Client: The target is the anti-ECF sigma factor ChrR from Reinekea.

Target sequence: MFKRIAVHDLLDLEKTLKQRRWQELRPRVHVSYFYRENDDGMSAALLHYEADARVAAHEHIGYENIFILHGSQQDANGIYKKGSLLIHSKDTIHDVYSKDGCLALAIWQNPVQFI

Starting nanobody sequence: QVQLVETGGGLVQTGGSLRLSCKASGRTSSIFANGWFRQAPGKERDFVAKISWVTDTTTYADSVKGRFTISRDNASNMVYLLMNNLKPEDTAVYYCAASNDPFRPYKKEEDYDYWGQGTQVTVSS

Folding the sequences together gives this model.
């Protein structure tokens, strides 16, 4: 059964960070899911990167869409600040680093696989 | 602008307990983390504990793990440090701190933007 989800004020850093529940995804990286279609399916979430957080190399099984809401993150191809949309096609591999911390919206076709 | 006032310090015997309180006032909605630091005479100000208001994670200095507990109460804008099994080495001025940045690790003095005036804790032999 489908339900409607509306999330307001995502650009309001204080409201967004304080009103959501967070779980650890990796050291110094936390996730807050809006929805999660079982272990293999589509999901949408917020990602909170602490300053100096680093996500080791991981493989995208499906499309990954990342919209930077606050702060920045970087990979081998560049640095992406607030307002950037990153689209990673399936079968790509990269690490992520966030020097000063980052809040991002993530939409995953499938869960990523860490190598 | 945030003001922090510590209370609950005092004299206690070795093995005893104290609970420090930190009342925040002013623009408290901008606080994303709180910490406790301590400074013994002639020493640097050392990290004791922190709590993130975003992720609810807590971290403790190795010297206090298992004995000290940091907690918070959003309704009252209070942060607490429960100190059990106190030792003479815990004698120090204890400072409450707050950060308005939600991305810092909160383990160093420079991670915090606001500081209280401190409360003395003295642990007698």
């Amino acid at each position: 059964m489908f339900k409607r989800i509306a999330v307001h004020d995502l650009l309001d850093l204080e409201k967004t960070l304080k009103q959501r529940r967070w779980q650890e995804l990796r050291p110094r990286v936390h996730v807050s899911y809006f929805y999660r279609e079982n272990d293999d399916g589509m999901s949408a979430a917020l990602l909170h990167y602490e300053a100096d957080a680093r996500v080791a190399a991981h493989e995208h099984i499906g499309y990954e869409n990342i919209f930077i809401l606050h702060g920045s993150q970087q990979d081998a191809n560049g640095i992406y600040k607030k307002g950037s949309l990153l689209i990673h096609s399936k079968d790509t591999i990269h690490d992520v680093y966030s020097k000063d911390g980052c809040l991002a919206l993530a939409i995953w076709q499938n869960p990523v696989q860490f190598i | 602008q945030v003001q922090l006032v510590e209370t609950g310090g005092g004299l206690v015997q070795t093995g005893g307990s104290l609970r420090l309180s930190c009342k925040a006032s002013g623009r408290t909605s901008s606080i994303f983390a709180n910490g406790w630091f301590r400074q013994a005479p002639g020493k640097e100000r050392d990290f004791v504990a922190k709590i993130s208001w975003v992720t609810d994670t807590t971290t403790y200095a190795d010297s206090v793990k298992g004995r000290f507990t940091i907690s918070r109460d959003n309704a009252s804008n209070m942060v607490y440090l429960l100190m059990n099994n106190l030792k003479p080495e815990d004698t120090a001025v204890y400072y409450c701190a707050a950060s308005n940045d939600p991305f810092r690790p909160y383990k160093k003095e420079e991670d915090y933007d606001y500081w209280g005036q401190g409360t003395q804790v003295t642990v007698s032999s």

Consultant: Every structure and every effect on binding here is a computed estimate, with no experimental test behind it.

Client: The first step is P102→L in the nanobody. What happens?

Consultant: P102, in CDR3, rests against the target's helical residues L13 and L17, and its backbone hydrogen-bonds to target H48. The mutation is predicted to impair binding, so the starting design remains the incumbent, the best so far. Leucine keeps that bond but trades L13 for target H70, while the binder's F103 loses L13 and its F32 loses L17. The larger side chain probably displaces useful neighbors.

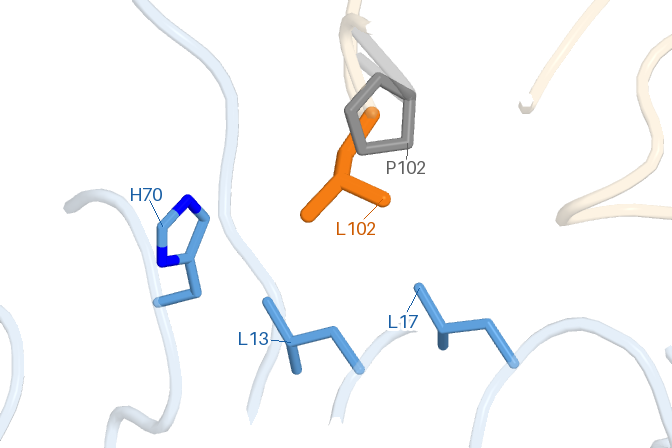
P102→L beside target L13, L17 and H70, with the old side chain gray, the new one orange and target residues blue. Here and below, any dashes link polar atoms that lie close in one sampled model; only those that persist from model to model count as bonds in the text.

Client: What about S30→D + V54→S?

Consultant: S30, in CDR1, only grazes target E14 and K18, while V54, in CDR2, lies against target L17 and W22. Predicted binding is essentially unchanged, and the incumbent stays. D30 finds no lasting partner, and S54 touches target H48 and makes a backbone hydrogen bond to W22. Gains and losses may cancel, though the two mutations cannot be judged separately.

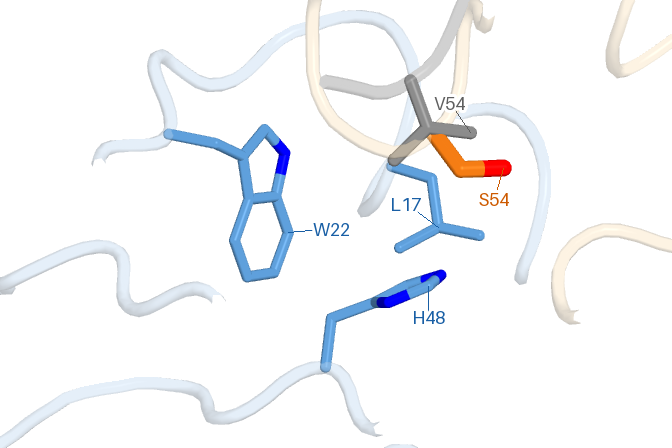
V54→S with target L17, W22 and H48.

Client: And P102→G?

Consultant: This removes the proline ring that meets target L13 and L17. It is expected to enhance affinity, and the design becomes the incumbent. Glycine retains the backbone bond to target H48, and the binder's F103 now reaches L17. The extra room or backbone freedom likely lets that aromatic ring settle better, outweighing the lost proline contacts.

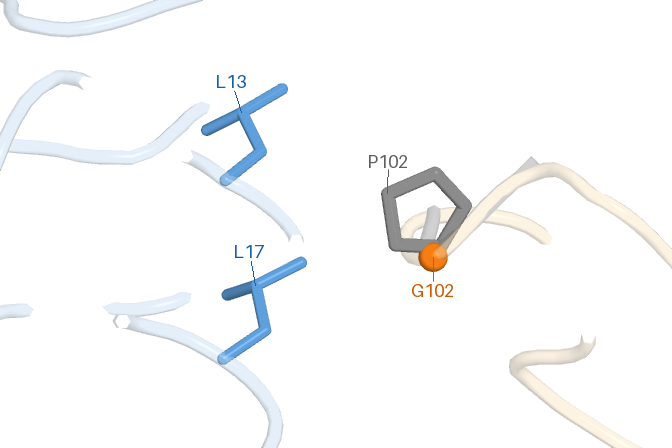
P102→G with target L13 and L17.

Client: How does G102→P + R104→K compare?

Consultant: G102 offers only its backbone bond to target H48, and R104, also in CDR3, brushes target E50. The pair is inferior by the score and is dropped. Proline regains target L13 and L17, but the binder's F103 loses L17, while K104 stays marginal. This mirrors the previous step and points toward the proline.

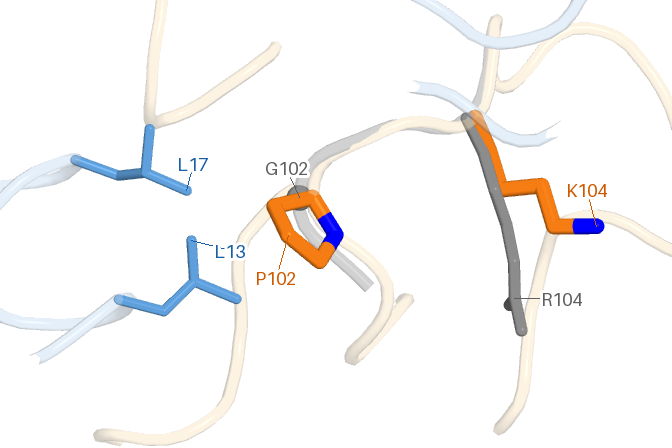
G102→P + R104→K with target L13 and L17.

Client: What comes of S29→L + T55→H?

Consultant: S29, in CDR1, bonds through its backbone to target K18, and T55, in CDR2, leans on target H30. Together the mutations are predicted to destabilize the complex, so neither is kept. L29 preserves its bond, and H55 touches target W22 and hydrogen-bonds to H30 and H48. However, binder V54 loses W22 and binder P105 loses target E50. Histidine may gain contacts at its neighbors' expense, though leucine could share the blame.

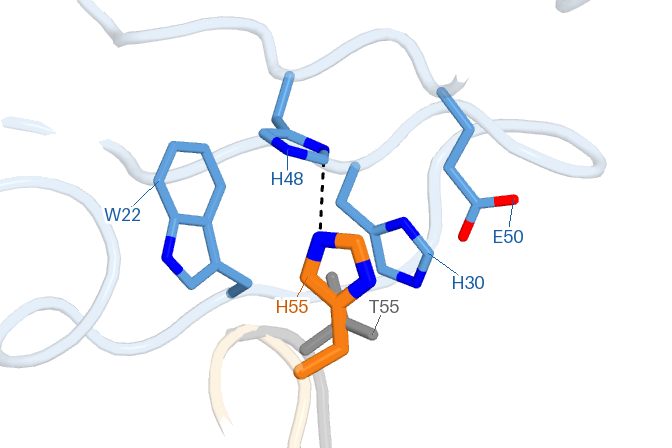
T55→H with target W22, H30, H48 and E50.

Client: What does G102→V do?

Consultant: The glycine holds target H48 through its backbone alone. Valine is expected to reduce affinity sharply, and glycine stays. The new side chain reaches target L13 and L17, but binder F103 again loses L17, and binder P105 loses target E50. Branching close to the backbone plausibly crowds the loop or restricts its shape.

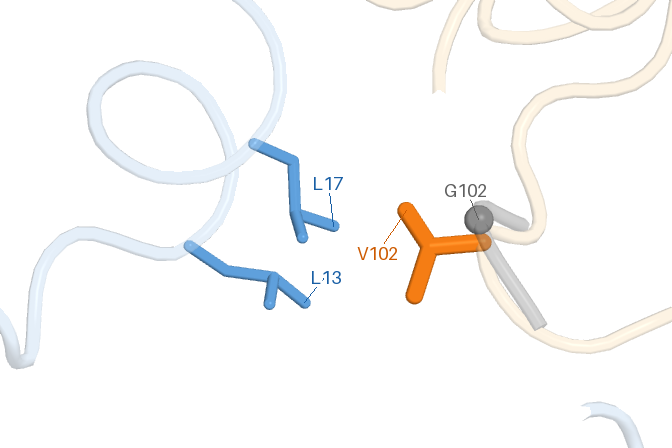
G102→V with target L13 and L17.

Client: And R104→K by itself?

Consultant: The arginine has just a glancing contact with target E50. The score is about level, so the incumbent stands. Lysine keeps both the positive charge and that faint contact. This suggests that proline caused the setback when the two came together.

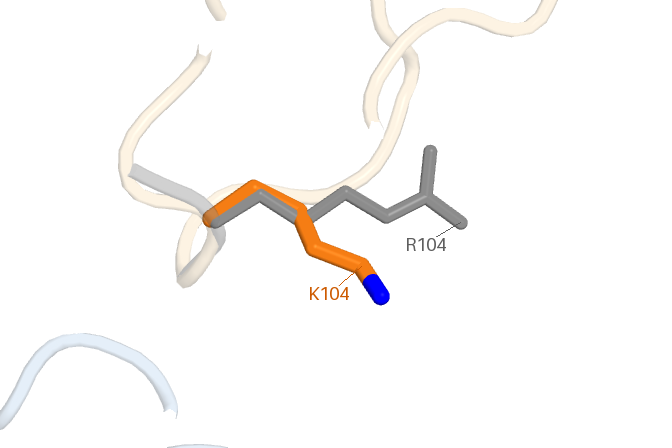
R104→K, with no target residue near enough to be drawn.

Client: How about F103→T + P105→K?

Consultant: F103 nestles among target L13, L17, H48, H70, G101, C102 and L103, with a hydrogen bond between its backbone and that of target A51. P105 sits against target E50. Predicted binding is greatly reduced, and the pair is discarded. The nanobody cannot be placed reliably, so its new contacts are unknown. Losing the large ring is a likely cause, but this step does not isolate it.

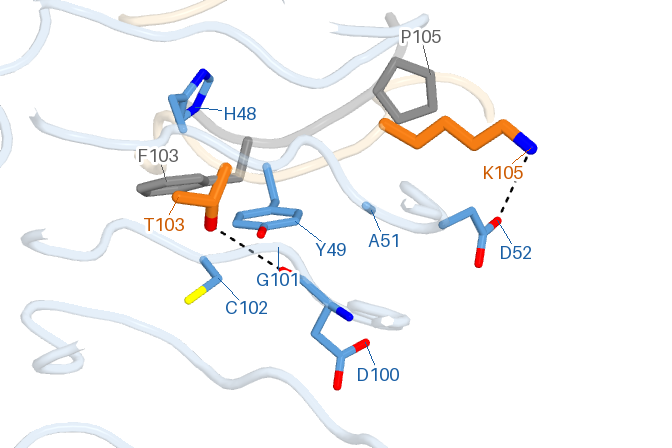
F103→T + P105→K with target H48, Y49, A51, D52, D100, G101 and C102.

Client: What happens with P105→H?

Consultant: This CDR3 proline simply rests on target E50. Histidine is predicted to improve binding and joins G102 in the incumbent. It lies against target R28 and hydrogen-bonds to both R28 and E50. A ring that can donate and accept hydrogen bonds seems well suited to these oppositely charged loop residues.

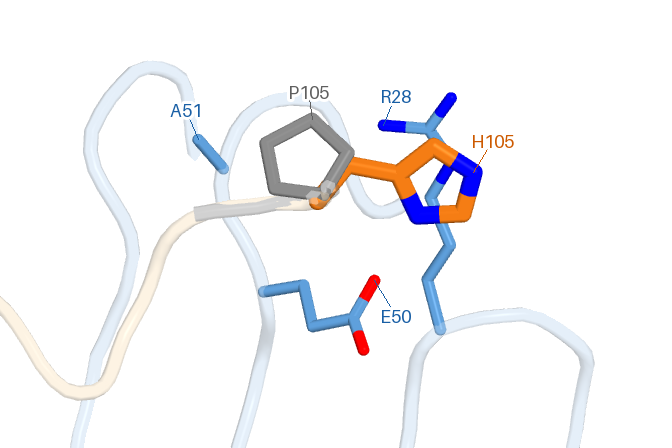
P105→H with target R28, E50 and A51.

Client: And T55→R?

Consultant: The threonine touches target H30. Arginine is inferior by the score and is not retained. It keeps H30 and adds a salt bridge to target E50, while binder V54 shifts from target W22 to H48. The same shift accompanies H55, so bulk here may disturb CDR2. A salt bridge also need not repay the cost of immobilizing a long side chain and stripping away its water.

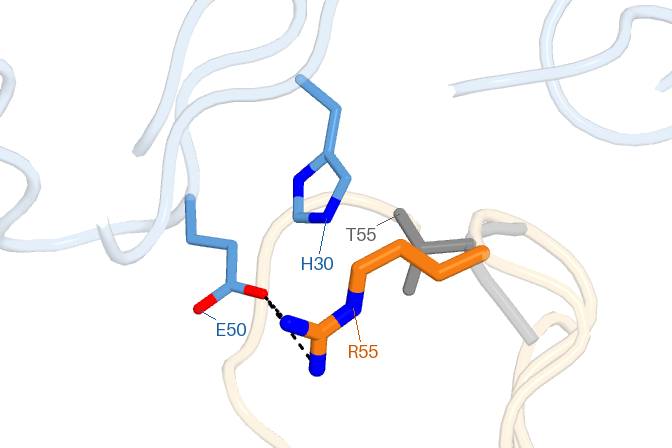
T55→R with target H30 and E50.

Client: What is the effect of F103→L?

Consultant: The phenylalanine fills the pocket between the target's helix and strands. Leucine is predicted to destabilize the complex severely, so F103 stays. The backbone bond to target A51 survives, as do contacts with H48, G101 and C102, but those with target L13, L17, H70 and L103 vanish. A new salt bridge from binder K50 to target E50 does not compensate. The pocket apparently needs the ring's size and shape as well as its hydrophobicity.

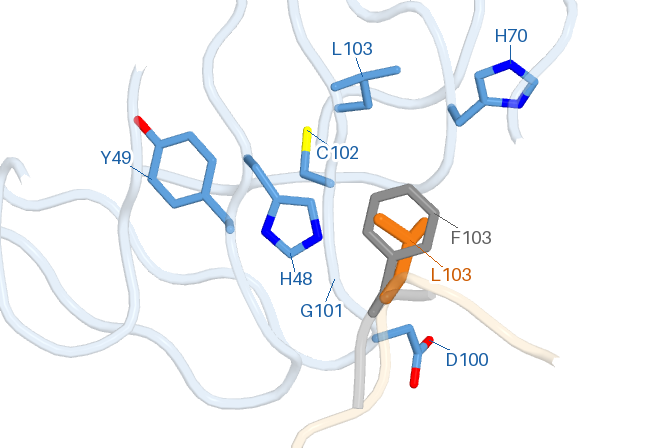
F103→L with target H48, Y49, H70, D100, G101, C102 and L103.

Client: Where does G102→N + H105→Y lead?

Consultant: G102 has its backbone bond to target H48, and H105 bonds to target R28 and E50. The combination is expected to reduce affinity greatly and is set aside. No dependable binding arrangement emerges, so contacts cannot explain the result. Replacing glycine is suspect given the earlier steps, but the larger tyrosine may contribute.

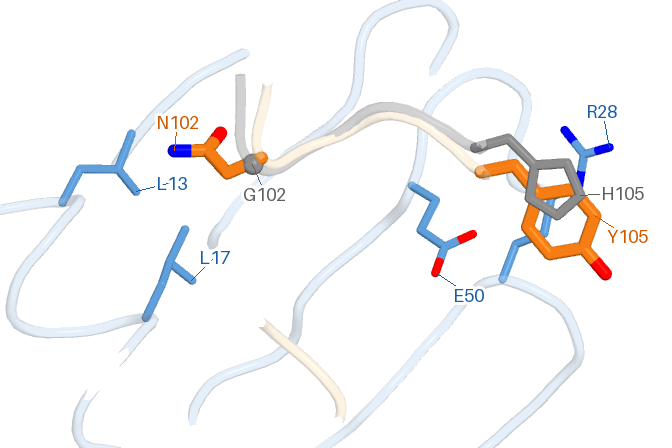
G102→N + H105→Y with target L13, L17, R28 and E50.

Client: What about G102→P + R104→K now that H105 is present?

Consultant: G102 still bonds to target H48, and R104 skims target E50 and A51. Predicted binding is reduced, leaving the incumbent in place. Proline again meets target L13 and L17 while binder F103 loses L17, and K104 hardly reaches E50. The histidine does not appear to relieve the preference for glycine.

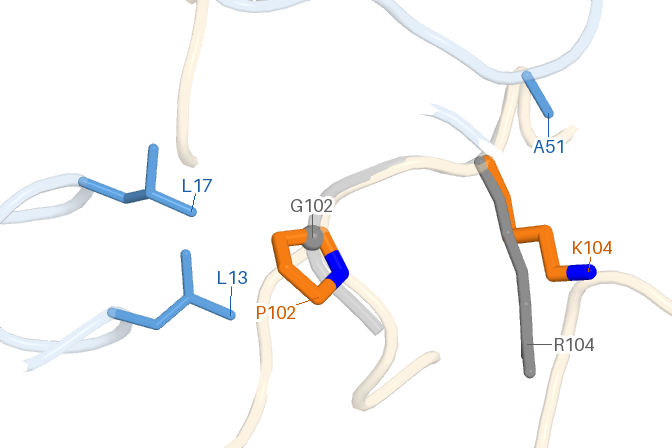
G102→P + R104→K with target L13, L17 and A51.

Client: And I31→L + G102→Y?

Consultant: Both original residues use backbone hydrogen bonds, I31 in CDR1 to target K18 and G102 to target H48. This design is far inferior by the score and is not carried forward. Its placement is too uncertain to assign contacts. Tyrosine plausibly overfills the space beside binder F103, although an effect of L31 cannot be excluded.

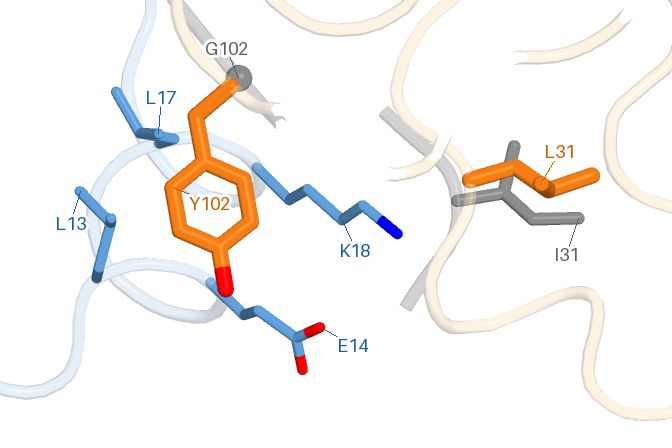
I31→L + G102→Y with target L13, E14, L17 and K18.

Client: How does W53→L + D56→K fare?

Consultant: Neither of these CDR2 residues has a consistent target contact. The pair is predicted to stabilize the complex, and both mutations enter the incumbent. K56 hydrogen-bonds to the backbone of target K18, L53 grazes target L17 and K18, and binder V54 adds target H48. Lysine's reach and ability to donate a hydrogen bond may help, as may removing the bulky tryptophan, but neither mutation can take sole credit.

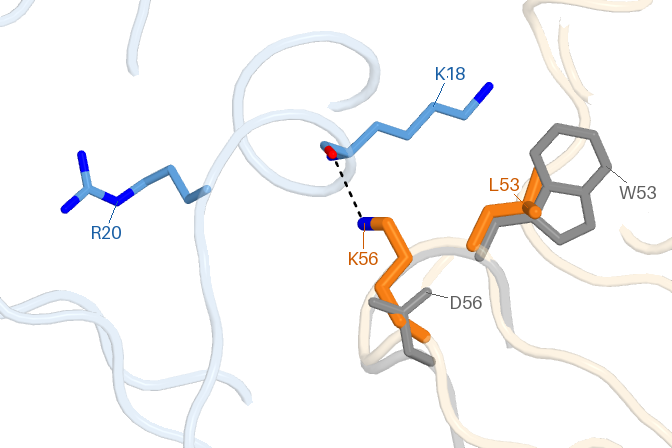
W53→L + D56→K with target K18 and R20.

Client: What follows from L53→I + F103→Y?

Consultant: L53 lightly touches target L17 and K18, while F103 occupies the pocket. The mutations are predicted to impair binding badly, and both are dropped. I53 settles against K18, and Y103 keeps the pocket contacts except target L13. Elsewhere in the binder, F32 loses L13, V54 loses target H48, and K56 loses its bond to K18. The added hydroxyl may fit poorly and shift the nanobody, though isoleucine could also disturb CDR2.

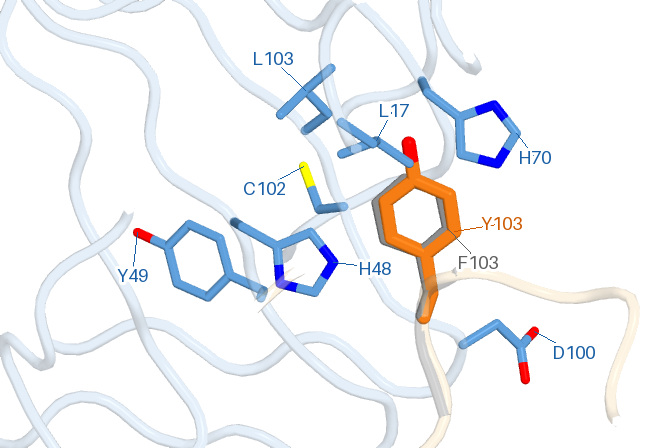
F103→Y with target L17, H48, Y49, H70, D100, C102 and L103.

Client: What about S29→N?

Consultant: The serine hydrogen-bonds to target K18 through its backbone. Predicted binding is about the same, so S29 is retained. Asparagine makes the same bond, presumably because that interaction depends little on the side chain.

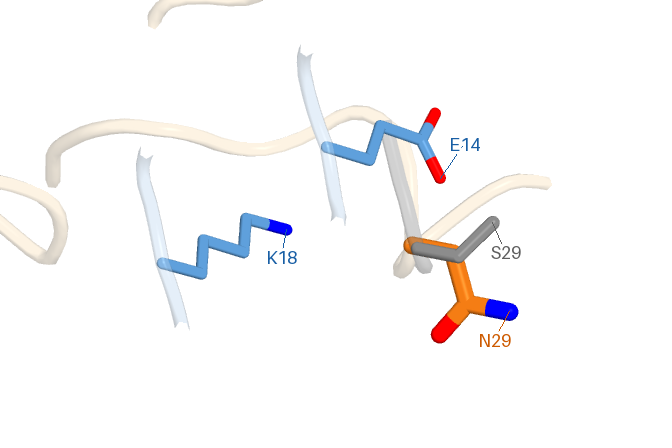
S29→N with target E14 and K18.

Client: And H105→D?

Consultant: In the incumbent, H105 lies against target R28 and hydrogen-bonds to target E50. Aspartate is expected to reduce affinity, so histidine stays. D105 forms a salt bridge with R28 but also brings its negative charge close to E50. That repulsion, along with the lost hydrogen bond, probably outweighs the attraction.

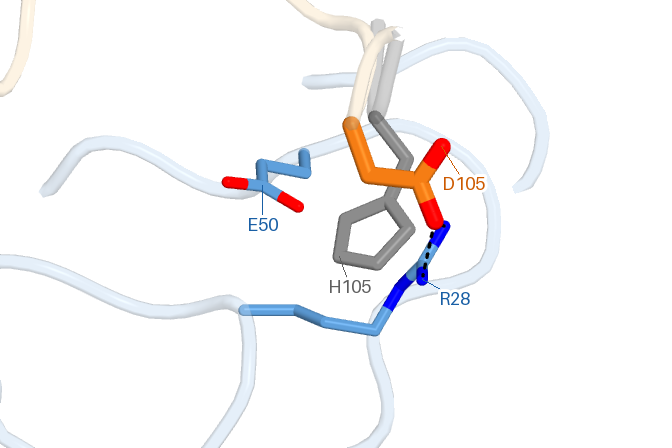
H105→D with target R28 and E50.

Client: Which design is best overall?

Consultant: It carries W53→L + D56→K + P102→G + H105 in place of P105. Predicted binding is greatly improved over the start, and its interface is modeled with confidence.

Final sequence: QVQLVETGGGLVQTGGSLRLSCKASGRTSSIFANGWFRQAPGKERDFVAKISLVTKTTTYADSVKGRFTISRDNASNMVYLLMNNLKPEDTAVYYCAASNDGFRHYKKEEDYDYWGQGTQVTVSS

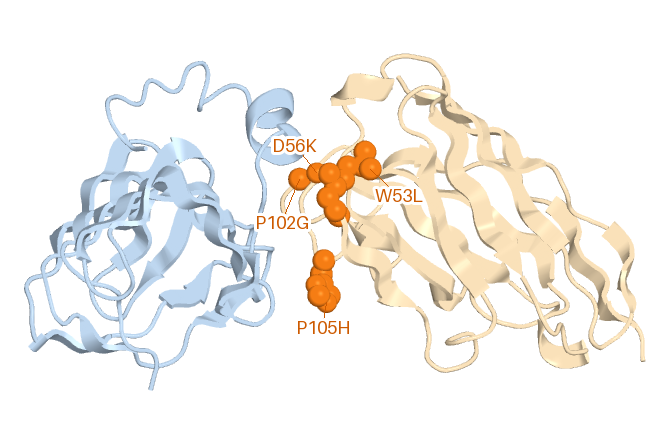
The whole final complex, with the target pale blue, the binder pale orange and side chains that differ from the start as orange spheres.

Client: So what does this target want from a binder?

Consultant: The predictions favor an interface centered on CDR3. Phenylalanine at binder position 103 fills the largely hydrophobic pocket and pairs its backbone with target A51. Glycine at 102 bonds to target H48 and appears to leave that ring room to reach L17. Histidine at 105 suits the mixed charges of target R28 and E50, while 104 accepts either arginine or lysine.

Around that center, the favored design holds the target's helix with binder F32 and the backbones of positions 29 and 31, with serine or asparagine serving at 29. In CDR2, it keeps V54 against target L17, W22 and H48 and a compact threonine at 55 against H30. Leucine at 53 and lysine at 56 are supported as a pair.

The predictions argue against adding a side chain at 102, shrinking the ring at 103, placing a negative charge at 105 or putting a bulky residue at 55. Tyrosine at 103 is also suspect, though it appears only alongside another mutation. A new contact or salt bridge is worth judging by what its neighbors lose, above all the fit of F103.